# Substitutions in a minibinder for dynein axonemal light chain 4

The target was dynein axonemal light chain 4 from Hexamitidae.

Target sequence: MSDDEDDYLKSMNYPLVIDCDMPEEERVDALEFCVTACEKFPTDPSQCAKVIKDQLDKKFGQSFHVCVGTAYGFAVDNELHHKLHMAYGLLGVLAFKG

Starting binder sequence: GEVTVKKDGDESLIHIPQKGTGNGIYLPTDADYDIEVSEEDGDTVITIWKTYEDGRTDILIVRDSKNENGEWVLKFRWVTEHN

Computed backbone of the complex, before any changes:
Amino acid sequence: MSDDEDDYLKSMNYPLVIDCDMPEEERVDALEFCVTACEKFPTDPSQCAKVIKDQLDKKFGQSFHVCVGTAYGFAVDNELHHKLHMAYGLLGVLAFKG
Amino acid sequence: GEVTVKKDGDESLIHIPQKGTGNGIYLPTDADYDIEVSEEDGDTVITIWKTYEDGRTDILIVRDSKNENGEWVLKFRWVTEHN
């Protein structure tokens, strides 16, 4: 059973990696950045996106593009690099470089 | 609602309101990117680009459209043009 800190909203949220083409070292940190941001800002997707981008840019170099929002699909017409696509409860997250 | 672009320090924040499913999608971008919002065939298209000193232009195109299954998706396309 996942961690329960008596926060009923957190008990309903969990990460689901949909697609990732990052190398393992980058993937681990990037996933942690995304999950931590979603846990901290579950109802503020704009702040969530800003924090994830800032952390990725600082650790792995600019410029990451990060989209966060609810119940929306993300599709890519051509290959992007350093892509992480995940869901955290109702939030969708897409991070990538060009 | 409509796509909005707000300046926030060294970033621009793009907000894409969702049709029928939620509050919308947020996309922060660095301030040195240029942003244009347009419409093609009823779809909202956001073009985000940066031109370098050597004439190269990196372009991110975000299109808010329906897929083959009738679901609303944001389609992302990256293009680099050389002059």

All structures and binding outcomes here came from computation, not measurement.

## F to N at position 76

I'd call F to N at position 76 a heavy loser for predicted binding. In the starting design, F76 on binder strand 7 rested against target C67, F74, L94 and F96, while its backbone hydrogen-bonded to target A75 and D77. The variant could not be placed reliably on the target. A small polar amide was probably a poor replacement for a ring in so hydrophobic a patch. The starting design remained the incumbent, the best so far.

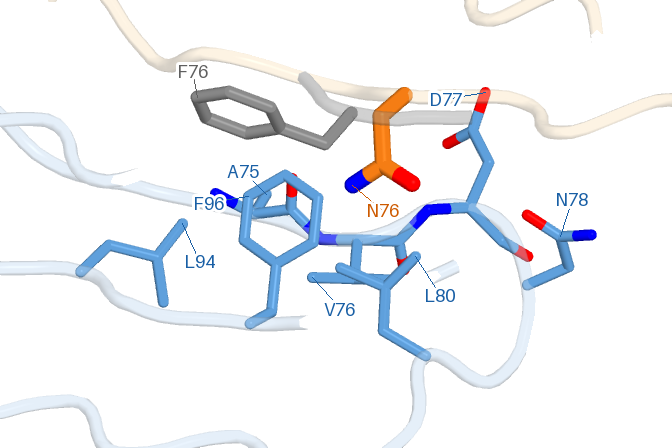
F to N at position 76, overlaid on the earlier pose, with the old side chain gray, the new one orange and target residues, including L80, L94 and F96, blue. Throughout, dashed lines are the polar contacts of just the one model drawn; the description keeps to bonds found in a majority of the models.

## E to Q at position 11

Predicted binding by the variant with E to Q at position 11 surpassed that of the incumbent. On binder strand 2, E11 had only grazed target K50 and K53, whereas Q11 formed a hydrogen bond with target D54. Glutamine keeps the reach of glutamate but is neutral and can donate hydrogen bonds, which probably suited the acidic neighbor. This variant became the incumbent.

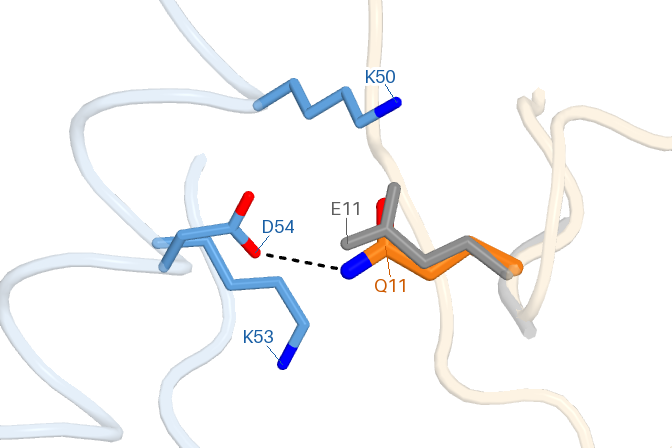
E to Q at position 11, with target K50, K53 and D54.

## G to S at position 24

With G to S at position 24 installed, the design was predicted to be a superior binder. Both residues, on binder strand 3, merely brushed target V68, G69 and T70, and binder I25 lost its contact with target C67, so the contacts did not explain the gain. Replacing a flexible glycine may have steadied the strand. S24 was carried forward alongside Q11.

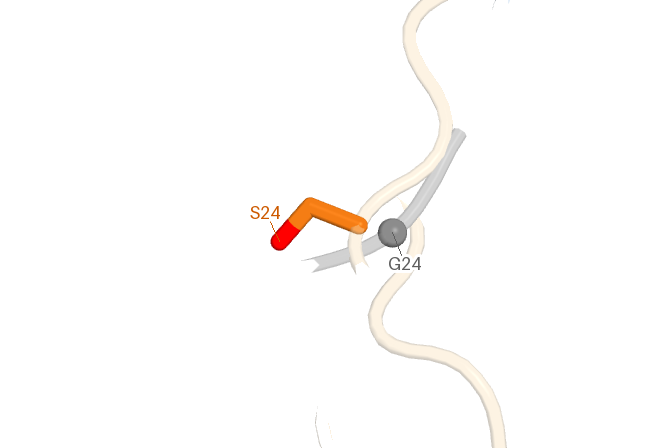
G to S at position 24, with no target residue near enough to draw.

## S to E at position 24

Introduced into the incumbent, S to E at position 24 produced no net change in predicted binding. Like serine, glutamate only skimmed target V68, G69 and T70, suggesting a site with room for a longer, charged side chain. A salt bridge appeared between binder R77 and target E79 without evident benefit. S24 stayed.

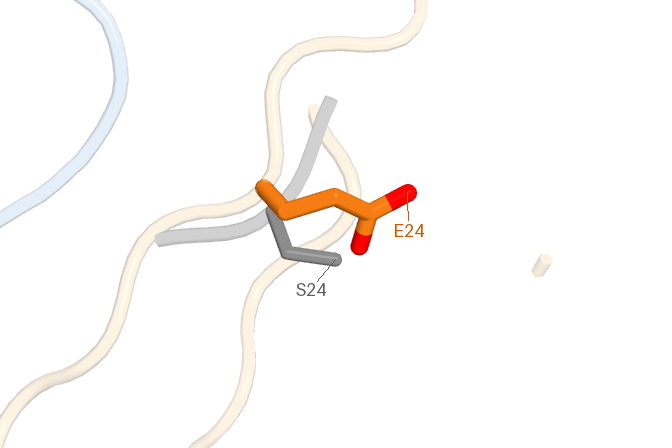
S to E at position 24, with no target residue within drawing range.

## F to G at position 76

I'd call F to G at position 76 a loser for predicted binding, by a wide margin. Glycine made backbone hydrogen bonds to target A75 and D77, but the ring's packing against target C67, L80, L94 and F96 vanished. New contacts from binder Q11 to target K53 and binder R77 to target D77 did not compensate. Together with the asparagine result, this suggested that the position needed hydrophobic bulk as well as backbone pairing. F76 was kept.

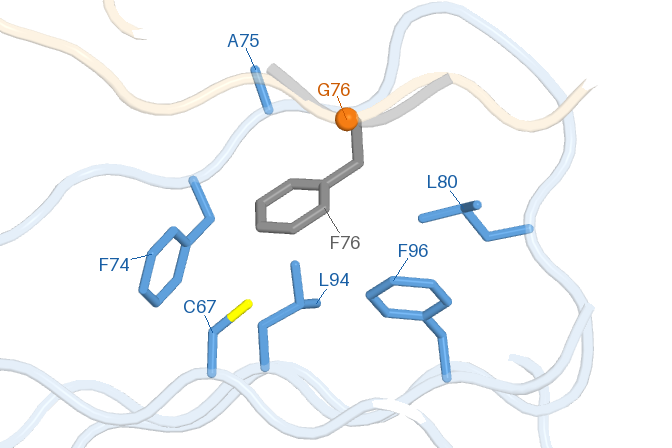
F to G at position 76, with target residues including C67, L80, L94 and F96.

## D to F at position 64

Computed binding by the variant with D to F at position 64 trailed that of the incumbent. D64, on binder strand 6, had no lasting target contact, while the new ring leaned on target Y72. Several contacts formed elsewhere, but binder I25 lost its hold on target F74. The added bulk may have disturbed neighboring packing that mattered more. D64 was retained.

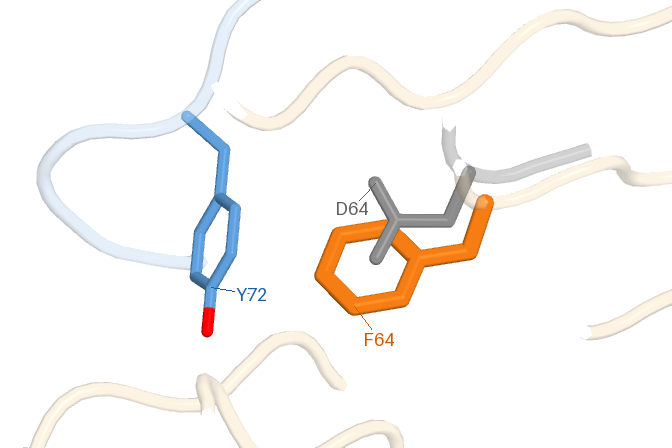
D to F at position 64, beside target Y72.

## Q to S at position 18

With Q to S at position 18 installed, the design was predicted to be an inferior binder. Q18, on binder strand 2, had lightly touched target Y72, and serine made no persistent contact. Binder L27 and Y33 gained packing on target H65 and S63, respectively. Glutamine's length may have been useful, although so faint a contact hardly explained the loss. The incumbent stood.

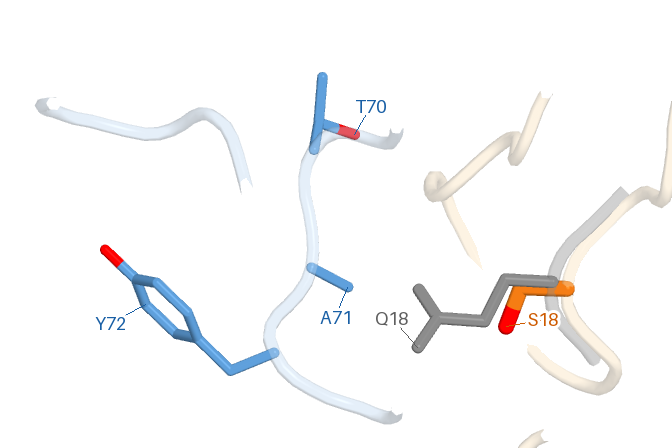
Q to S at position 18, with target T70, A71 and Y72.

## L to F at position 60

Introduced into the incumbent, L to F at position 60 produced a loss in predicted binding. L60, on binder strand 6, lay against target H65 and F96. Phenylalanine kept only the F96 contact, and binder F76 lost its own contact with that residue. The larger, more rigid side chain probably fitted this space less well. L60 stayed.

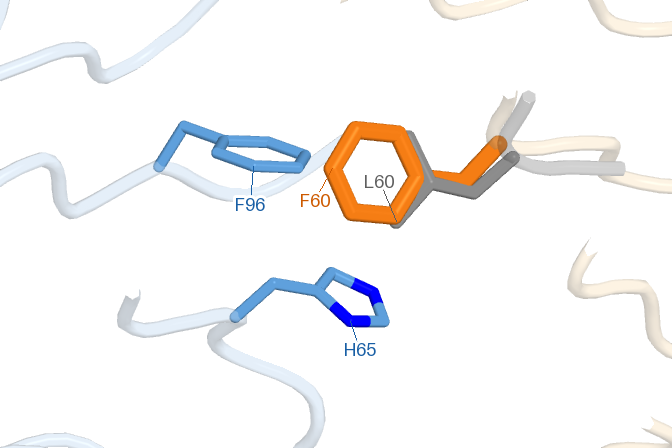
L to F at position 60, with target H65 and F96.

## L to I at position 74

I'd call L to I at position 74 neutral for predicted binding. This residue on binder strand 7 kept its backbone hydrogen bond to target A75 but stopped packing against target F74. Meanwhile, binder N23, S24 and I25 gained contacts with target A71, T70 and C67, respectively. Gains along one strand may have offset the loss on the other. L74 was retained.

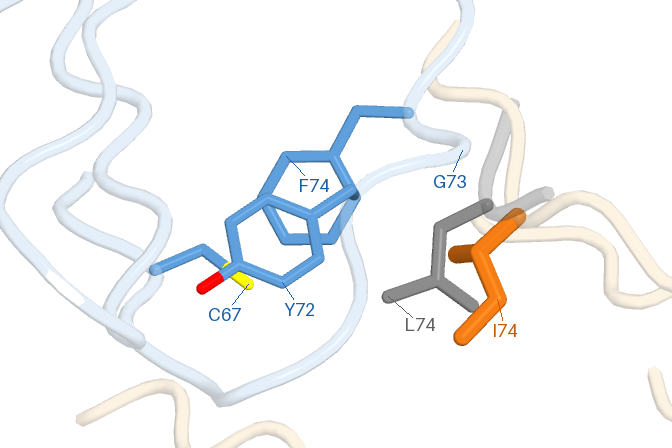
L to I at position 74, with target C67, Y72, G73 and F74.

## R to H at position 77

Modelled binding by the variant with R to H at position 77 resembled that of the incumbent. R77, on binder strand 7, had no stable partner, whereas histidine hydrogen-bonded to target D77. Such a bond often just replaces one to water, which may be why it brought no advantage. The substitution was not adopted.

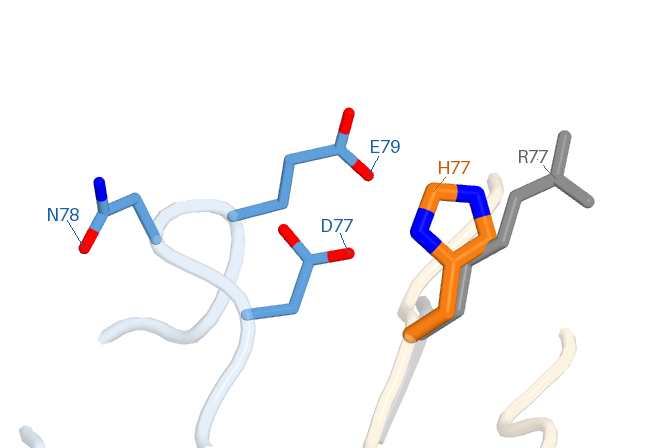
R to H at position 77, with target D77, N78 and E79.

## K to R at position 75

With K to R at position 75 installed, the design was predicted to be an equivalent binder. On binder strand 7, lysine had grazed target A75, and arginine grazed both A75 and D77. Binder I25 lost its contact with target F74. The exchange preserved a long, positive side chain without creating a salt bridge, consistent with a minor role for it. K75 stayed.

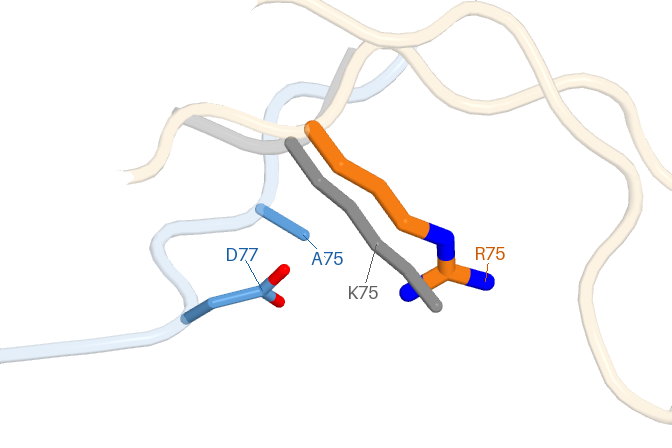
K to R at position 75, with target A75 and D77.

## Q to N at position 18

Introduced into the incumbent, Q to N at position 18 produced a loss in computed binding. Asparagine actually packed against target Y72, which glutamine had only brushed, and binder Q11, L27 and W78 also gained contacts. None of this accounted for the outcome. Since serine and asparagine are both shorter than glutamine, length remained a possible explanation. Q18 was kept.

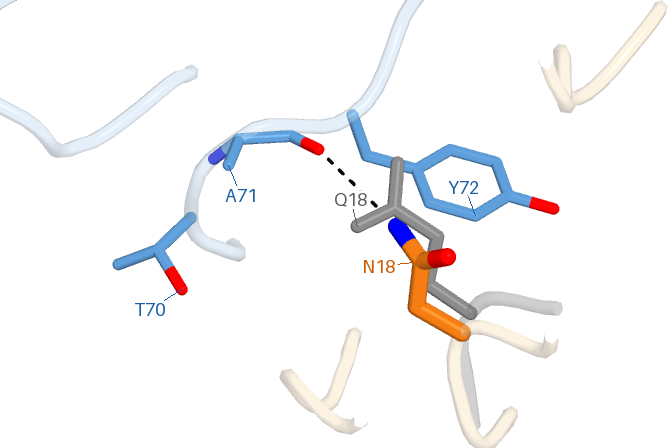
Q to N at position 18, with target T70, A71 and Y72.

## L to R at position 27 and D to H at position 64

I'd call L to R at position 27 with D to H at position 64 a heavy loser for predicted binding. On binder strand 3, R27 kept leucine's contact with target C67 and added a hydrogen bond to target H65. Binder H64, like the aspartate before it, found no regular partner, and binder I25 lost its contact with target F74. Placing a charge beside the hydrophobic patch may have been costly, but neither substitution was tested alone, so the blame could not be assigned. Both were dropped.

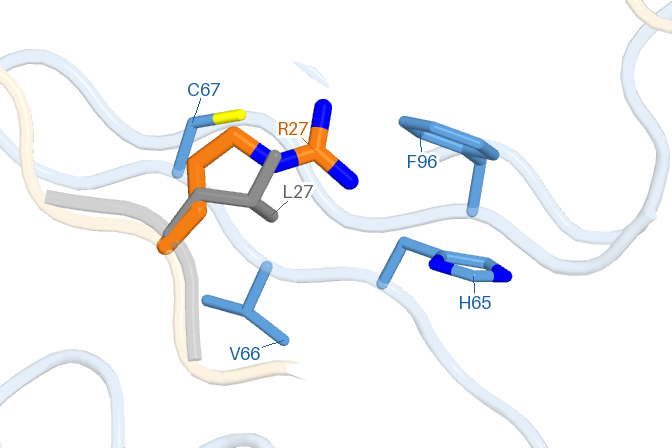
L to R at position 27, with target H65, V66, C67 and F96.

## Y to R at position 33

Predicted binding by the variant with Y to R at position 33 resembled that of the incumbent. Y33 sat in a binder loop against target H65. Arginine preserved that packing and added a hydrogen bond to target S63. Its long chain and flat end group could apparently stand in for the ring, but Y33 remained in the incumbent.

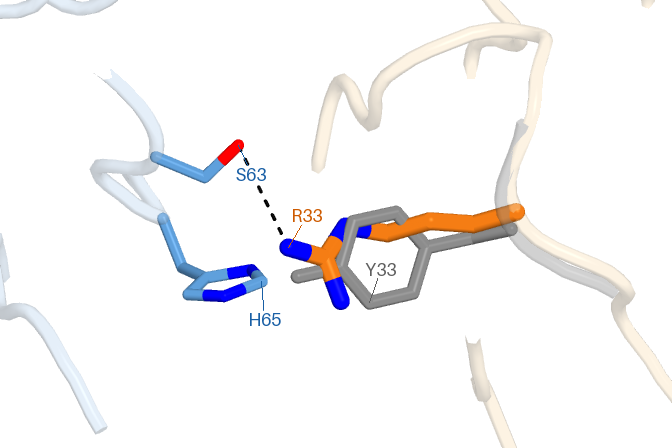
Y to R at position 33, with target S63 and H65.

## I to F at position 25 and V to M at position 73

With I to F at position 25 and V to M at position 73 installed, the design was predicted to be a superior binder. On binder strand 3, I25 had packed only against target F74, whereas F25 spanned target C67, G69, A71 and F74. On strand 7, V73 had contacted target A75, and M73 covered target G73 and F74 as well. Binder N23 also settled against target A71, and the backbone of binder S24 hydrogen-bonded to target T70.

Glycine and alanine leave open space on a target's surface, which larger hydrophobic side chains plausibly filled. This comparison alone could not divide the credit. Both substitutions entered the incumbent.

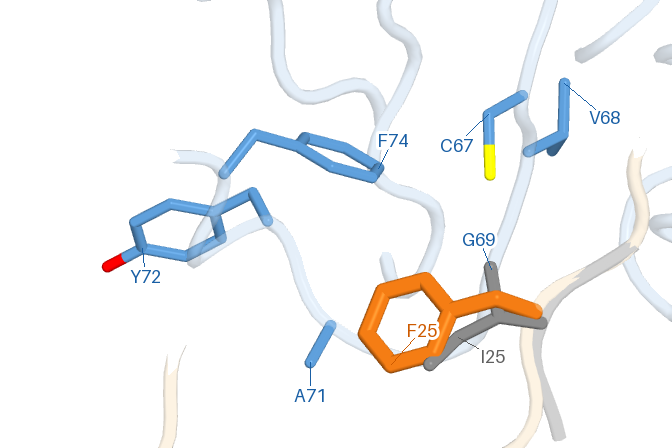
I to F at position 25, with target residues including C67, G69, A71 and F74.

## Y to W at position 33

Introduced into the new incumbent, Y to W at position 33 produced no net change in predicted binding. Tryptophan kept tyrosine's packing against target H65 and extended it to target S63. As with arginine, the extra contact brought no advantage, suggesting that this loop position accepted various large side chains. Y33 stayed.

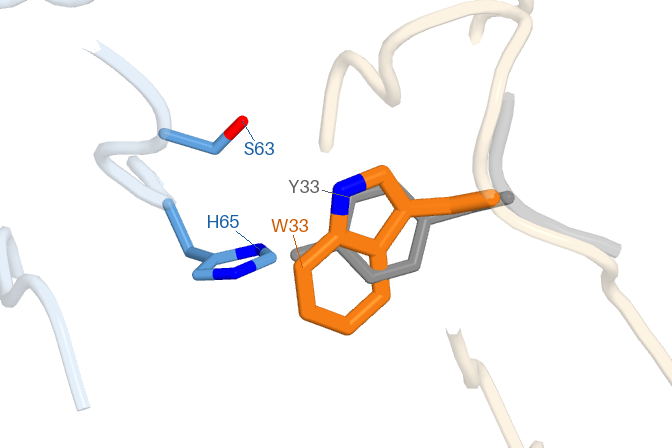
Y to W at position 33, with target S63 and H65.

## M to V at position 73

I'd call M to V at position 73 neutral for predicted binding. Valine touched only target G73, giving up methionine's contacts with target F74 and A75. This reversion separated the earlier pair: with binder F25 present, either residue served at position 73, so I to F at position 25 probably supplied most of that gain. The incumbent kept M73.

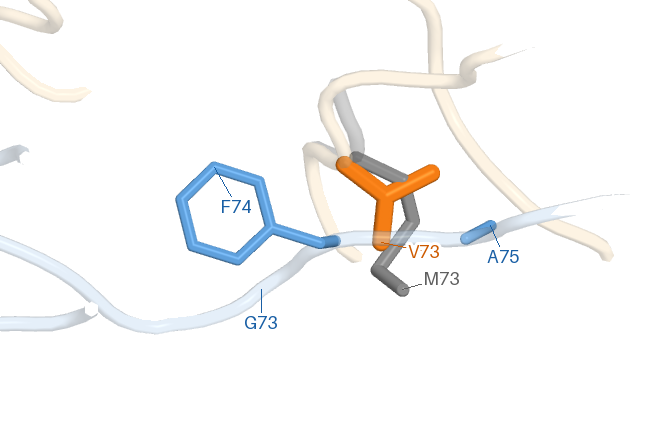
M to V at position 73, with target G73, F74 and A75.

## S to T at position 24 and L to M at position 27

Computed binding by the variant with S to T at position 24 and L to M at position 27 resembled that of the incumbent. Binder T24 kept serine's hydrogen bonds to target T70, while binder M27 retained leucine's packing on target C67 and also reached target H65. Each substitution preserved the chemical character of its site, although opposing effects could have cancelled. Neither was carried forward.

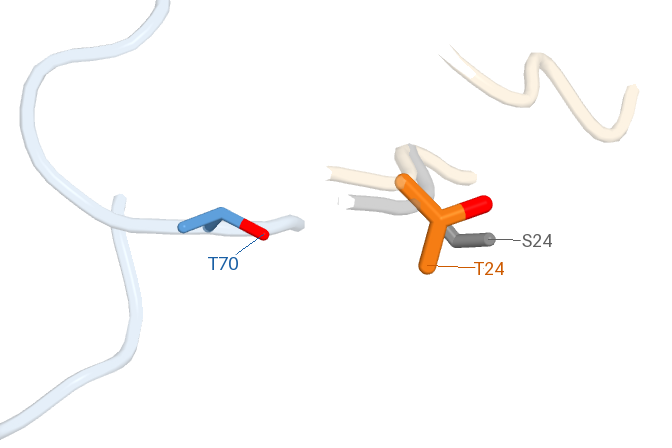
S to T at position 24, beside target T70.

## L to F at position 60, alongside F25 and M73

With L to F at position 60 installed in the updated incumbent, the design was again predicted to be an inferior binder. This time phenylalanine kept both of leucine's contacts, with target H65 and F96, so lost contacts could not be the general explanation. Two losses in different backgrounds pointed instead to the ring's size or shape. L60 was retained.

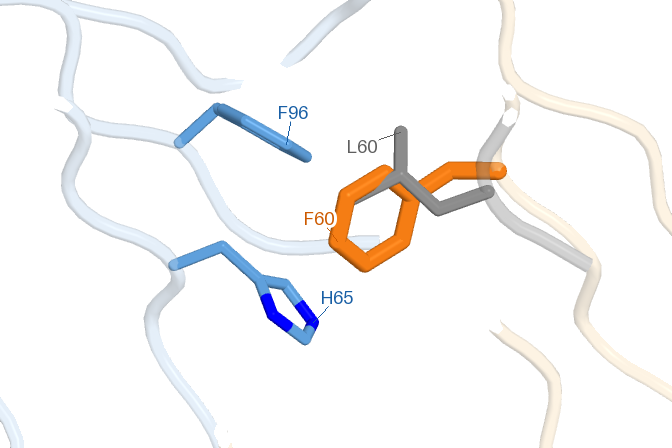
L to F at position 60 in the later design, with target H65 and F96.

## The final design

The best design combined E to Q at position 11, G to S at position 24, I to F at position 25 and V to M at position 73. Its predicted binding far surpassed that of the start, and its interface was modelled with confidence.

Final binder sequence: GEVTVKKDGDQSLIHIPQKGTGNSFYLPTDADYDIEVSEEDGDTVITIWKTYEDGRTDILIVRDSKNENGEWMLKFRWVTEHN

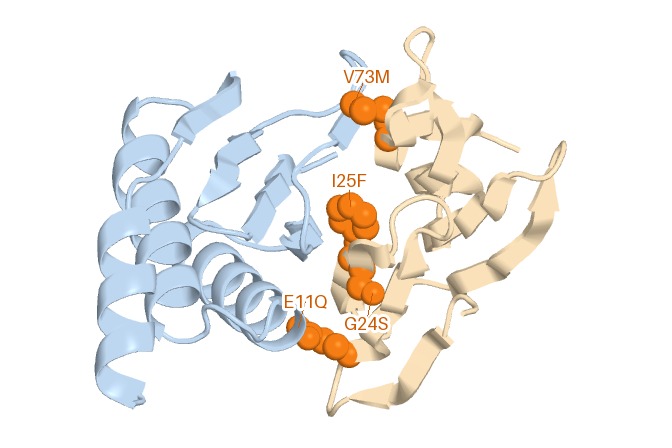
The final complex, with the target pale blue, the binder pale orange and side chains that differ from the start as orange spheres.

## What this target wants from a binder

The predictions favored a binder that paired two strands with the target's backbone: strand 3 with target V68 and T70, and strand 7 with target G73, A75 and D77. They also favored well-fitted hydrophobic side chains over target C67, F74, L94 and F96, with phenylalanine at binder positions 76 and 25, leucine at 60, and probably a medium-sized nonpolar residue at 27.

Around that core, they preferred glutamine at binder position 11, facing target D54, glutamine at 18, and serine over glycine at 24. Binder positions 33, 73, 74, 75 and 77 tolerated the alternatives tried. Packing by binder Y26, P28 and W78, and salt bridges from binder D8 and D30 to target K50 and K53, were present but untested.

The predictions argued against small or polar residues at binder position 76, phenylalanine at 60 or 64, shorter side chains at 18, and R27 combined with H64. Extra contacts alone did not reliably improve predicted binding.